# Designing an antibody against a tyrosine-bearing toxin loop

A tyrosine sits on a loop of the type II toxin-antitoxin system PemK/MazF family toxin from Tsukamurella, with a phenylalanine beside it and charged residues nearby. The binder aimed at this site is an antibody Fv, made of a heavy and a light variable domain. All structures and binding outcomes here come from a computational model that assesses predicted interfaces, and none is measured.

Target: MKRGEIWTGAGSGRASKPRPVVILQSDYFDATEAVTVCFLTSSERAMPLLRVPVPASPENGLSQDSWAMIDAVTTLKRANLRERVGVLEREHLITIGQRIPMFLGLAE

Starting design: VH: QVQLVQSGAEVKKPGASVKVSCKASGYTFINHAINWVRQAPGQGLEWMGLIVIIIDKTNYAQKLQGRVTMTTDTSTSTAYMELRSLRSDDTAVYYCAREVDLEGLGYWGQGTLVTVSS VL: DIQMTQSPSSLSASVGDRVTITCKASQNVDYRLGWYQQKPGKAPKRLIYSAKTLSSGVPSRFSGSGSGTEFTLTISNLQPEDFATYYCQQYYDKPWTFGQGTKLEIK

Backbone model:
């Protein structure tokens, strides 16, 4: 599990694909029980500053165009992220990394 | 500016130990991992391991496991690499290095030559 | 461990030439690959990270390409200062490993 990978959890582990997440946490902190992530949504809603477009691609493994939700940063147990979907394109990961500090008031 | 300044060259006999220091400046020391890389004369680069300072977590290359210890002194912003039970094939230049943007090793110390000879 | 295999081991070229160095990983490393330049008696200098991104201050005649298991460093319009040894390095899984190096010599 590495920063920039896209993962899904599974309620029963096999058939369902709940909302995908992108791993935000540094690879140096790979031993924590929980991991810091950002949710992805396929719902196209008007919040341009809080939504980073992520077009579907073979590399990222998304089945439809999605948006990273800057206002949906959370921690999840690593054990609950069961399936690696793909790897987020570096340009989108950079954009997310620039917007999260702004959203959290850390880039003032 | 970010600087990594290493201790001076050392000559050791087989079976001895060596401890190389790497003093960091120009950044917040505990915020970045320190890597150690060595290079035998005329040879390529070999990653030895790293220490994640804020959590005191080390990862060593398997071939060095049991012979190497990486530590820090946060009060002096100094990283250390100790290699024990030295052999002649441990003769190398030893580098400390820090990542840039969490992707690769962008800041390097000047290197420390360790010569192991009888 | 992930083995990194560079080719060629050495090559000779003239100022103004275009050269290509390849690096093959024994396993997928996605984009977690760097390229380093080293001159005799000096520490390595990072040229490229994330497979394709130039480090600050690196001339645009250097370029990286590839992902997964196969990567390429291209140096266009070779300059006298480009004659050095070049290394790839993966930082996907520990232990992080370097390629064996490619020595670029003046012809």
């Amino acid at each position: 599990m590495k920063r920039g990978e896209i993962w899904t959890g599974a309620g029963s582990g096999r058939a369902s694909k709940p909302r995908p997440v992108v791993i935000l946490q540094s690879d140096y902190f790979d031993a924590t029980e929980a991991v810091t992530v950002c949710f992805l949504t396929s719902s196209e809603r008007a919040m341009p500053l809080l939504r980073v477009p992520v077009p579907a691609s073979p590399e990222n493994g998304l089945s439809q165009d999605s948006w990273a939700m800057i206002d949906a940063v959370t921690t999840l147990k690593r054990a609950n992220l069961r399936e690696r979907v793909g790897v987020l394109e570096r340009e989108h990961l950079i954009t997310i990394g620039q917007r999260i500090p702004m959203f959290l008031g850390l880039a003032e | 500016q970010v600087q990594l300044v290493q201790s001076g060259a050392e000559v050791k006999k087989p079976g001895a130990s060596v401890k190389v220091s790497c003093k960091a400046s120009g950044y917040t020391f505990i915020n970045h991992a320190i890597n150690w890389v060595r290079q035998a004369p005329g040879q390529g680069l070999e990653w030895m391991g790293l220490i994640v300072i804020i959590i005191d977590k080390t990862n060593y290359a398997q071939k060095l496991q049991g012979r190497v210890t990486m530590t820090t002194d946060t009060s002096t912003s100094t990283a250390y690499m100790e290699l024990r039970s030295l052999r002649s094939d441990d003769t190398a230049v030893y580098y400390c290095a820090r990542e840039v943007d969490l992707e690769g090793l962008g800041y390097w110390g000047q290197g420390t030559l360790v010569t192991v000879s009888s | 461990d992930i083995q990194m295999t560079q080719s060629p081991s050495s090559l000779s070229a003239s100022v103004g030439d275009r050269v290509t160095i390849t690096c093959k990983a024994s396993q997928n490393v996605d984009y977690r690959l760097g390229w380093y330049q080293q001159k005799p008696g000096k520490a390595p200098k990072r040229l490229i990270y994330s497979a394709k991104t130039l480090s600050s201050g690196v001339p645009s005649r250097f370029s990286g390409s590839g992902s997964g298991t196969e990567f390429t460093l291209t140096i266009s319009n070779l300059q006298p200062e480009d004659f050095a040894t070049y290394y790839c390095q993966q930082y996907y899984d520990k232990p992080w490993t370097f390629g064996q190096g490619t020595k670029l010599e003046i012809k």

Numbering runs sequentially along each chain, without an antibody numbering scheme. At the start, the heavy chain gathers around target Tyr28 and Phe29, while the light chain meets charged target residues such as Lys2, Asp27 and Arg90. Each mutant is made from, and compared with, the best design so far, called the reference.

## Heavy V52I and light R32W

Problem: Heavy Val52, in CDR-H2, rests against target Tyr28 and Phe29. Light Arg32, in CDR-L1, lies along target Lys2, hydrogen-bonds to the Arg3 backbone and forms a salt bridge with Asp27. Statement: heavy V52I with light R32W would impair recognition of the target. True?

Solution: True, recognition is predicted to suffer, and the reference stays. The mutant cannot be placed reliably on the target, so its contacts are unknown. Tryptophan has no charge to offer Asp27, which is a plausible cause, but either change could be responsible.

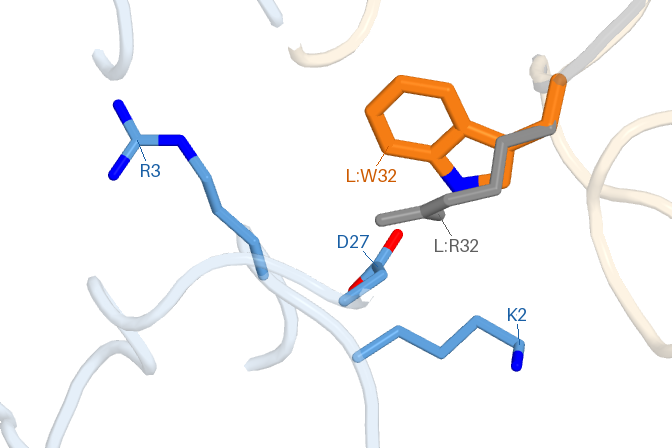
Light R32W is overlaid on the reference pose, with the old side chain gray, the new one orange, and target Lys2, Arg3 and Asp27 blue. Dashes in these pictures mark polar contacts in a single prediction; the text follows the consensus of the predictions, so the two can differ.

## Light R32Y and light K94Y

Problem: Light Arg32 pairs with target Asp27, and light Lys94, in CDR-L3, with target Asp30. Might R32Y and K94Y make this a weaker binder?

Solution: Yes, a weaker binder is predicted, and neither change is kept. No dependable arrangement of the complex emerges. Tyrosines can donate hydrogen bonds, but probably cannot stand in for positive charges facing these aspartates.

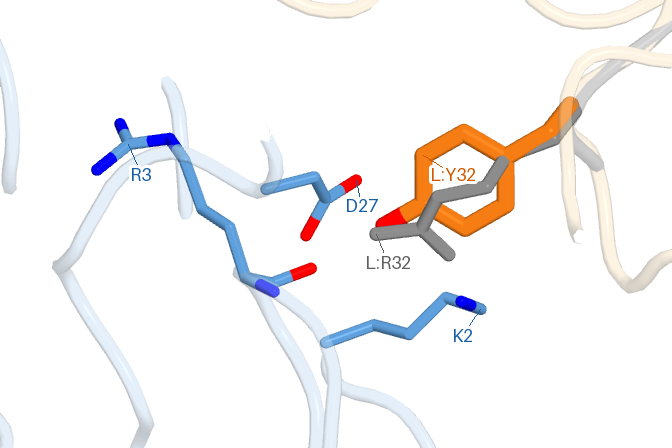
Light R32Y is overlaid on the reference pose beside target Lys2, Arg3 and Asp27.

## Heavy V52I and heavy E99D

Problem: Heavy Val52 touches target Tyr28 and Phe29, and heavy Glu99, in CDR-H3, also leans on Tyr28. V52I adds a carbon and E99D removes one. Can I order this mutant without worrying about losing binding?

Solution: Yes, predicted binding improves greatly, and this becomes the reference. Ile52 touches only Tyr28, to which Asp99 hydrogen-bonds through its own backbone. Heavy Leu102 gains contact with target Arg3, and heavy Asp101 settles against target Ser26, though close to the like-charged Asp27. Heavy Leu50 leaves Tyr28, while light Thr53 and Lys94 lose their bonds to target Arg90 and Asp30, respectively.

The shorter acid may let CDR-H3 seat more closely, although neither change can be credited alone. Since V52I is tolerated here, R32W looks the likelier culprit in the first mutant.

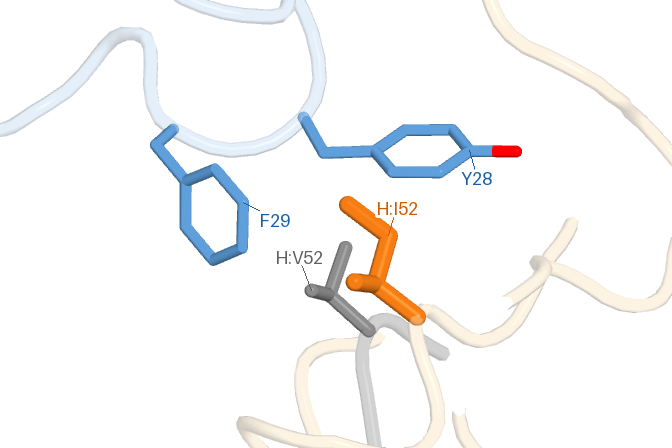
Heavy V52I is shown with target Tyr28 and Phe29.

## Heavy D99V and heavy L102W

Problem: The heavy Asp99 backbone bonds to target Tyr28, and heavy Leu102 lies against target Arg3 and Arg90. After D99V and L102W, how well does this antibody bind?

Solution: It is predicted to bind far less well, so the reference stands. The mutant's position on the target is uncertain. Valine retains a backbone but may alter its preferred shape, while tryptophan may be too bulky between the arginines.

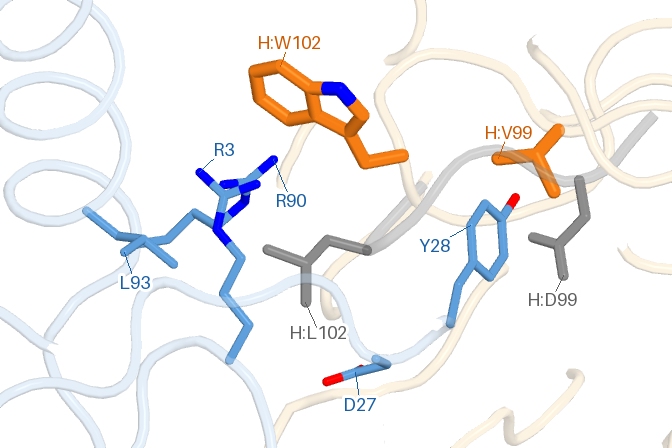
Heavy L102W and D99V are overlaid on the reference pose near target Arg3, Tyr28 and Arg90.

## Heavy D101W and light N28Q

Problem: Heavy Asp101 hydrogen-bonds to target Ser26 and the Asp27 backbone, despite sitting near Asp27's negative charge. Light Asn28, in CDR-L1, only grazes target Arg84. Is heavy D101W with light N28Q an upgrade over the reference?

Solution: No, it is a predicted downgrade and is set aside. Trp101 rests on target Ser26 and Tyr28 without those hydrogen bonds, and heavy Asp99 gains packing against Tyr28. Light Gln28 finds no lasting partner. The lost polar bonds seem to be worth more than the added packing and relief from repulsion, though the light change may contribute.

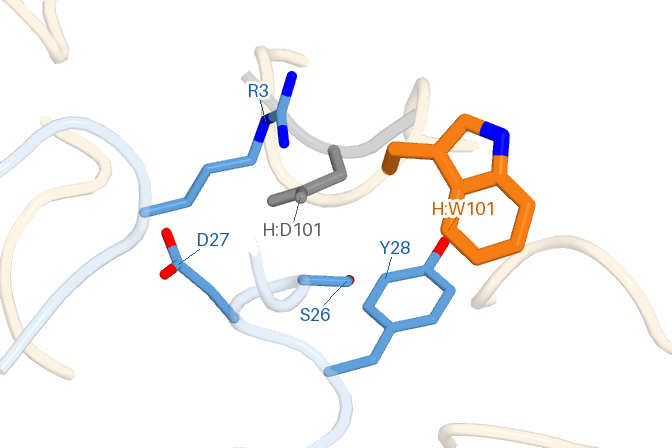
Heavy D101W is shown with target Arg3, Ser26, Asp27 and Tyr28.

## Heavy D99I and light R32Q

Problem: Heavy Asp99 bonds through its backbone to target Tyr28, while light Arg32 engages target Lys2, Arg3 and Asp27. Would you expect heavy D99I with light R32Q to destabilise the complex?

Solution: Yes, severe destabilisation is predicted, and the reference is retained. The modelled geometry is too uncertain to reveal contacts. Glutamine cannot form arginine's salt bridge, and isoleucine, like valine before it, puts a branched hydrophobe in place of a small acid. Either could explain the loss.

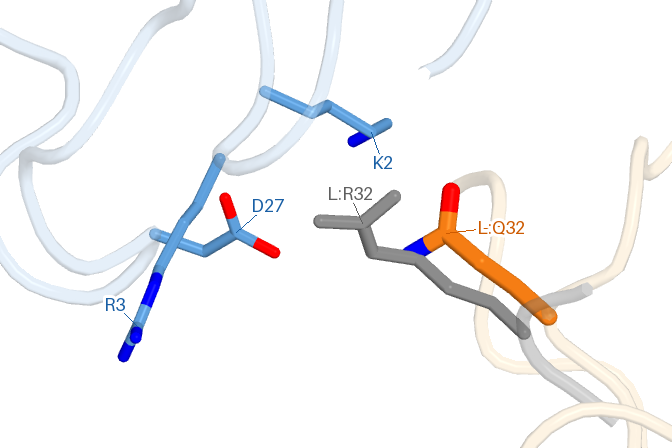
Light R32Q is overlaid on the reference pose beside target Lys2, Arg3 and Asp27.

## Light Y31I

Problem: Light Tyr31, in CDR-L1, lies across target Val87 on a strand and Arg90 on a helix. Statement: Y31I would impair recognition. True?

Solution: True, the model predicts poorer recognition, so Tyr31 stays. Isoleucine keeps the Val87 contact but loses Arg90. The light Ser50 hydrogen bond to Arg90 also disappears, as does the heavy Lys57 salt bridge to target Asp30. The long aromatic side chain probably spans a surface that isoleucine cannot cover.

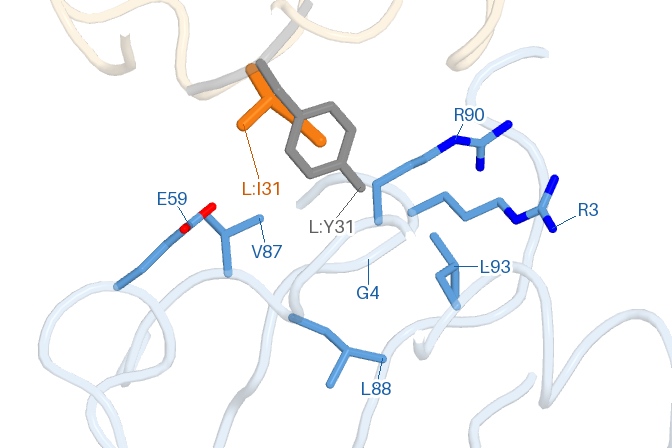
Light Y31I is shown among target residues including Glu59, Val87 and Arg90.

## Heavy L102Y and light Y92K

Problem: Heavy Leu102 touches target Arg3 and Arg90. Light Tyr92, in CDR-L3, lies against target Lys2 and bonds to it through its own backbone. Could you tell me whether heavy L102Y with light Y92K makes a weaker binder?

Solution: Yes, it is computed to be weaker and is not carried forward. Tyr102 contacts target Asp27 and Tyr28 instead of the arginines. Lys92 keeps the backbone bond but loses the packing, and light Asp93 loses its salt bridge to Lys2. A new positive charge beside Lys2 may be unwelcome, but its effect cannot be separated from the extra bulk at heavy 102.

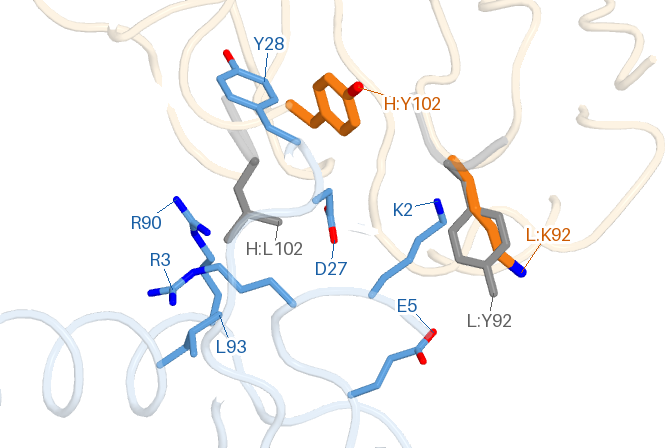
Heavy L102Y and light Y92K are shown with target residues including Lys2, Arg3, Asp27, Tyr28 and Arg90.

## Heavy E103D and heavy G106D

Problem: In CDR-H3, heavy Glu103 just brushes target Arg90, and heavy Gly106 has no consistent contact with the target. Can I order E103D with G106D without fear of losing binding?

Solution: Yes, binding is expected to improve, and both changes enter the reference. Asp103 forms a salt bridge with Arg90, while Asp106 still lacks a regular target partner. Heavy Asp101 adds backbone-mediated hydrogen bonds with target Tyr28, and heavy Leu102 trades target Arg3 for Asp27. The shorter acid at 103 may present its charge better, though an indirect effect of Asp106 on the loop remains possible.

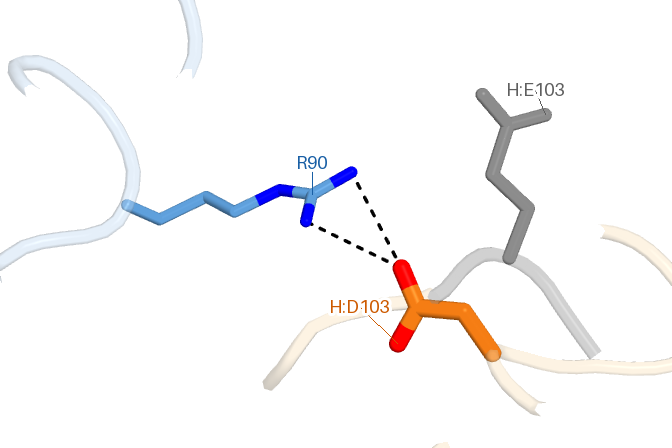
Heavy E103D is shown with target Arg90.

## Heavy I52Y and heavy D101N

Problem: Heavy Ile52 rests on target Tyr28. Heavy Asp101 hydrogen-bonds to target Ser26 and the backbones of Asp27 and Tyr28. After I52Y and D101N, how well does the antibody bind?

Solution: Probably less well, according to the model, so the reference holds. Tyr52 still meets Tyr28, but Asn101 only skims the three loop residues. Asparagine is about the size of aspartate, which suggests that these hydrogen bonds depend on the charged carboxylate. The larger residue at 52 may also play a part.

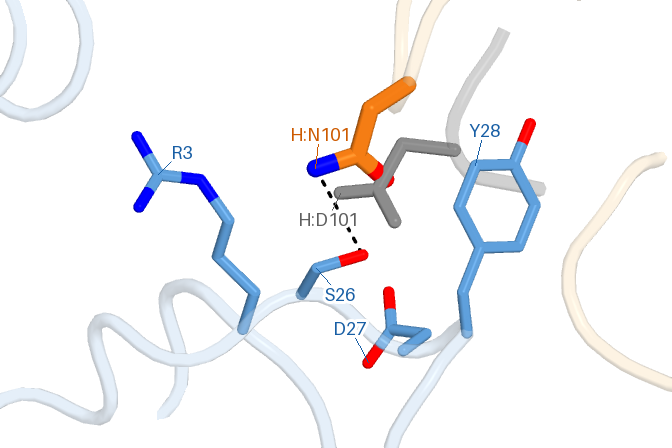
Heavy D101N is shown with target Arg3, Ser26, Asp27 and Tyr28.

## Light Y92S

Problem: Light Tyr92 holds target Lys2 through both packing and a backbone hydrogen bond. Is Y92S an upgrade over the reference?

Solution: No, it is a downgrade in predicted binding, and Tyr92 remains. Serine keeps the backbone bond and loses the packing, just as lysine did. Because this change comes alone, it is clearer evidence that the ring matters, probably as a surface for the hydrocarbon stretch of Lys2.

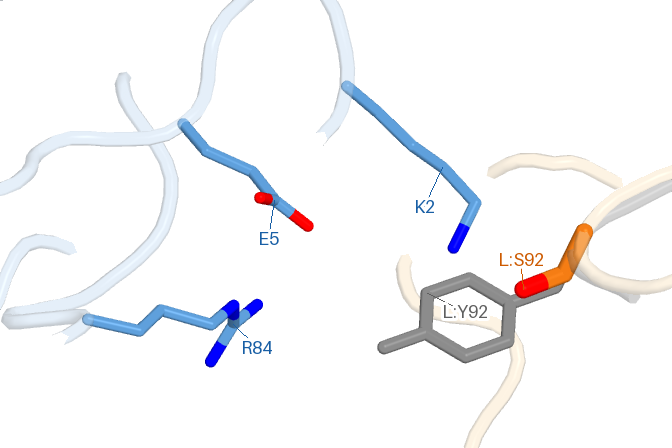
Light Y92S is shown with target Lys2, Glu5 and Arg84.

## Heavy L102E

Problem: Heavy Leu102 now lies against target Asp27 and Tyr28, with target Arg3 and Arg90 nearby. Would you expect L102E to destabilise the complex?

Solution: Yes, the complex is predicted to be less stable, and leucine is kept. Glutamate leans on Arg3 and forms salt bridges with both arginines, but also approaches the negative Asp27. Heavy Asp101 exchanges its hydrogen bonds with Tyr28 for simple packing. Repulsion, those lost bonds and the cost of taking a charge out of water may together outweigh the new salt bridges.

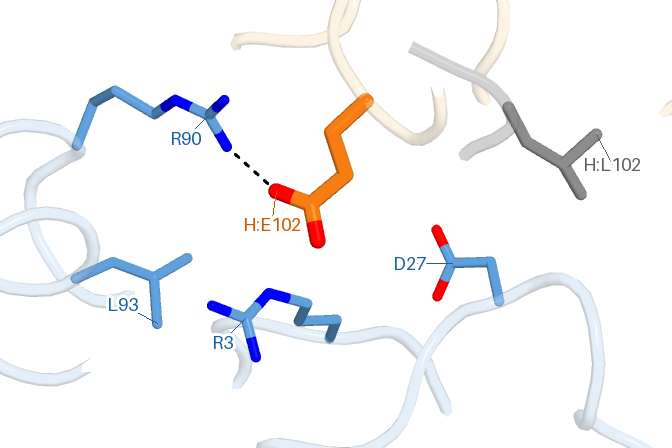
Heavy L102E is shown near target Arg3, Asp27 and Arg90, with the reference overlaid on the mutant's pose.

## Light R32L and light S50E

Problem: Light Arg32 contacts target Lys2, Arg3 and Asp27, and light Ser50, in CDR-L2, touches target Arg90. Statement: R32L with S50E would impair recognition. True?

Solution: True, predicted recognition falls sharply, and the reference is unchanged. The model settles on no trustworthy placement, so any pairing of Glu50 with Arg90 is unknown. Leucine can make neither of the polar bonds that arginine's side chain supplies. Every mutant lacking Arg32 has fared worse, which points to that residue, although each carries a second change.

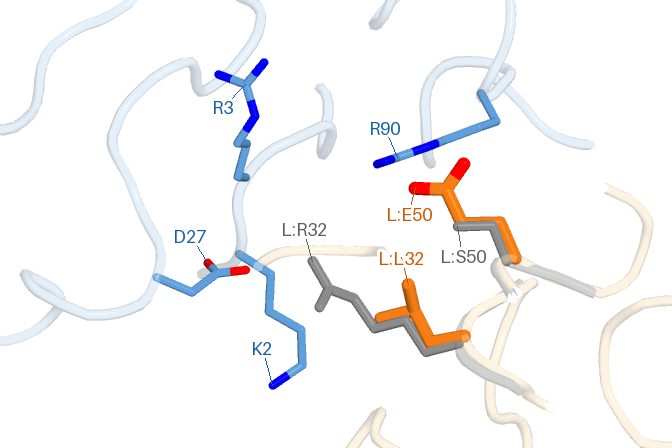
Light R32L and S50E are overlaid on the reference pose beside target Lys2, Arg3, Asp27 and Arg90.

## Heavy D101E

Problem: Heavy Asp101 hydrogen-bonds along target Ser26, Asp27 and Tyr28. D101E keeps the charge and lengthens the side chain by one carbon. Might it make a weaker binder?

Solution: Not weaker; it is predicted to be stronger, in fact, and becomes the reference. Glu101 keeps the bonds to Ser26 and the Asp27 backbone and adds a salt bridge with target Arg3. It remains near Asp27's charge, and rests on Tyr28 instead of hydrogen-bonding to it. Heavy Leu102 returns from Asp27 and Tyr28 to target Arg3 and Arg90. The extra length apparently lets one carboxylate serve both the loop and Arg3.

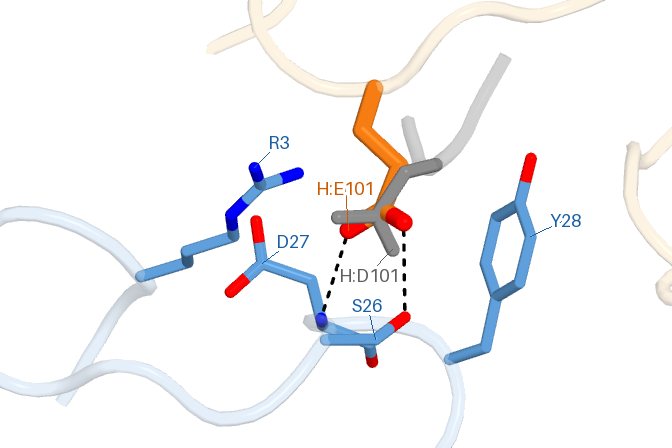
Heavy D101E is shown with target Arg3, Ser26, Asp27 and Tyr28.

## Heavy L102V

Problem: Heavy Leu102 nestles against target Arg3 and Arg90, and L102V substitutes a smaller hydrophobe. Can I order it without worrying about losing binding?

Solution: No, binding is predicted to drop, so the reference keeps leucine. Valine scarcely reaches either arginine, and a hydrogen bond gained between light Ser50 and Arg90 does not compensate. Valine is probably too short for this space.

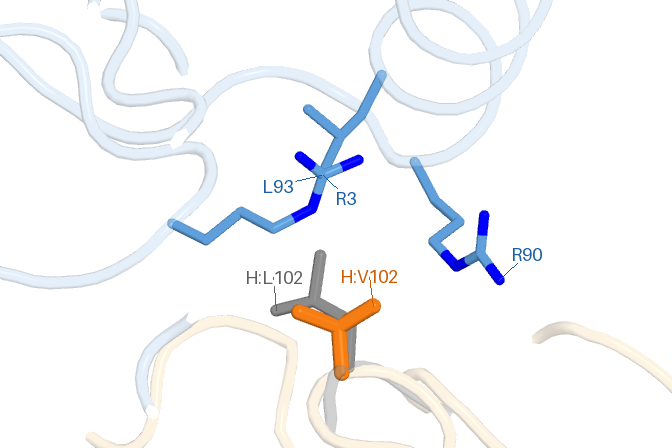
Heavy L102V is shown with target Arg3, Arg90 and Leu93.

## The resulting design and what the target wants

The best design overall is: VH: QVQLVQSGAEVKKPGASVKVSCKASGYTFINHAINWVRQAPGQGLEWMGLIIIIIDKTNYAQKLQGRVTMTTDTSTSTAYMELRSLRSDDTAVYYCARDVELDGLDYWGQGTLVTVSS VL: DIQMTQSPSSLSASVGDRVTITCKASQNVDYRLGWYQQKPGKAPKRLIYSAKTLSSGVPSRFSGSGSGTEFTLTISNLQPEDFATYYCQQYYDKPWTFGQGTKLEIK

It carries heavy V52I, E99D, D101E, E103D and G106D, with the light chain unchanged. Its predicted binding is far better than that of the starting design, and its interface is modelled with moderate confidence.

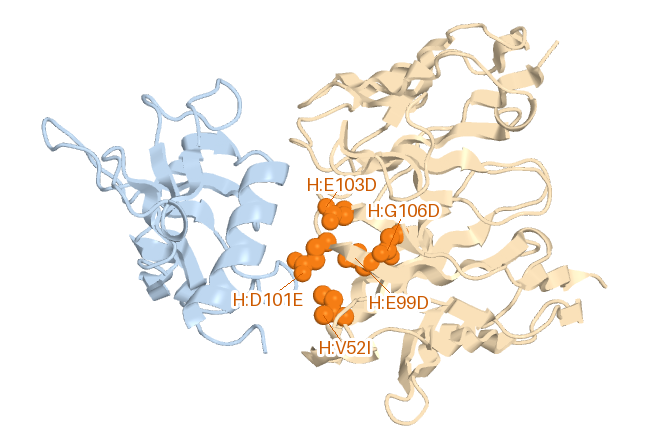
The whole final complex shows the target in pale blue, the binder in pale orange, and side chains that differ from the start as orange spheres.

The predictions favor compact nonpolar side chains around the target's aromatic pair: heavy Ala33 and Ile52 at Tyr28, and heavy Ile54 and Ile55 at Phe29. In CDR-H3 they favor acids of particular lengths, with heavy Asp99 bonding to target Tyr28, heavy Glu101 linking target Ser26, the Asp27 backbone and Arg3, and heavy Asp103 pairing with target Arg90. Of these acids, only Glu101 has its benefit isolated. At heavy 102, the mid-sized, uncharged leucine is preferred to valine or glutamate, and mutants with aromatics there also fare worse.

On the light chain, the predictions favor tyrosine at 31, against target Val87, and at 92, against target Lys2, which light Asp93 also engages. They appear to favor arginine at light 32, where it joins target Asp27 to the Arg3 backbone. They caution against shrinking those tyrosines, neutralising light 32 or heavy 99 and 101, and assuming that a new salt bridge will repay whatever contacts it displaces.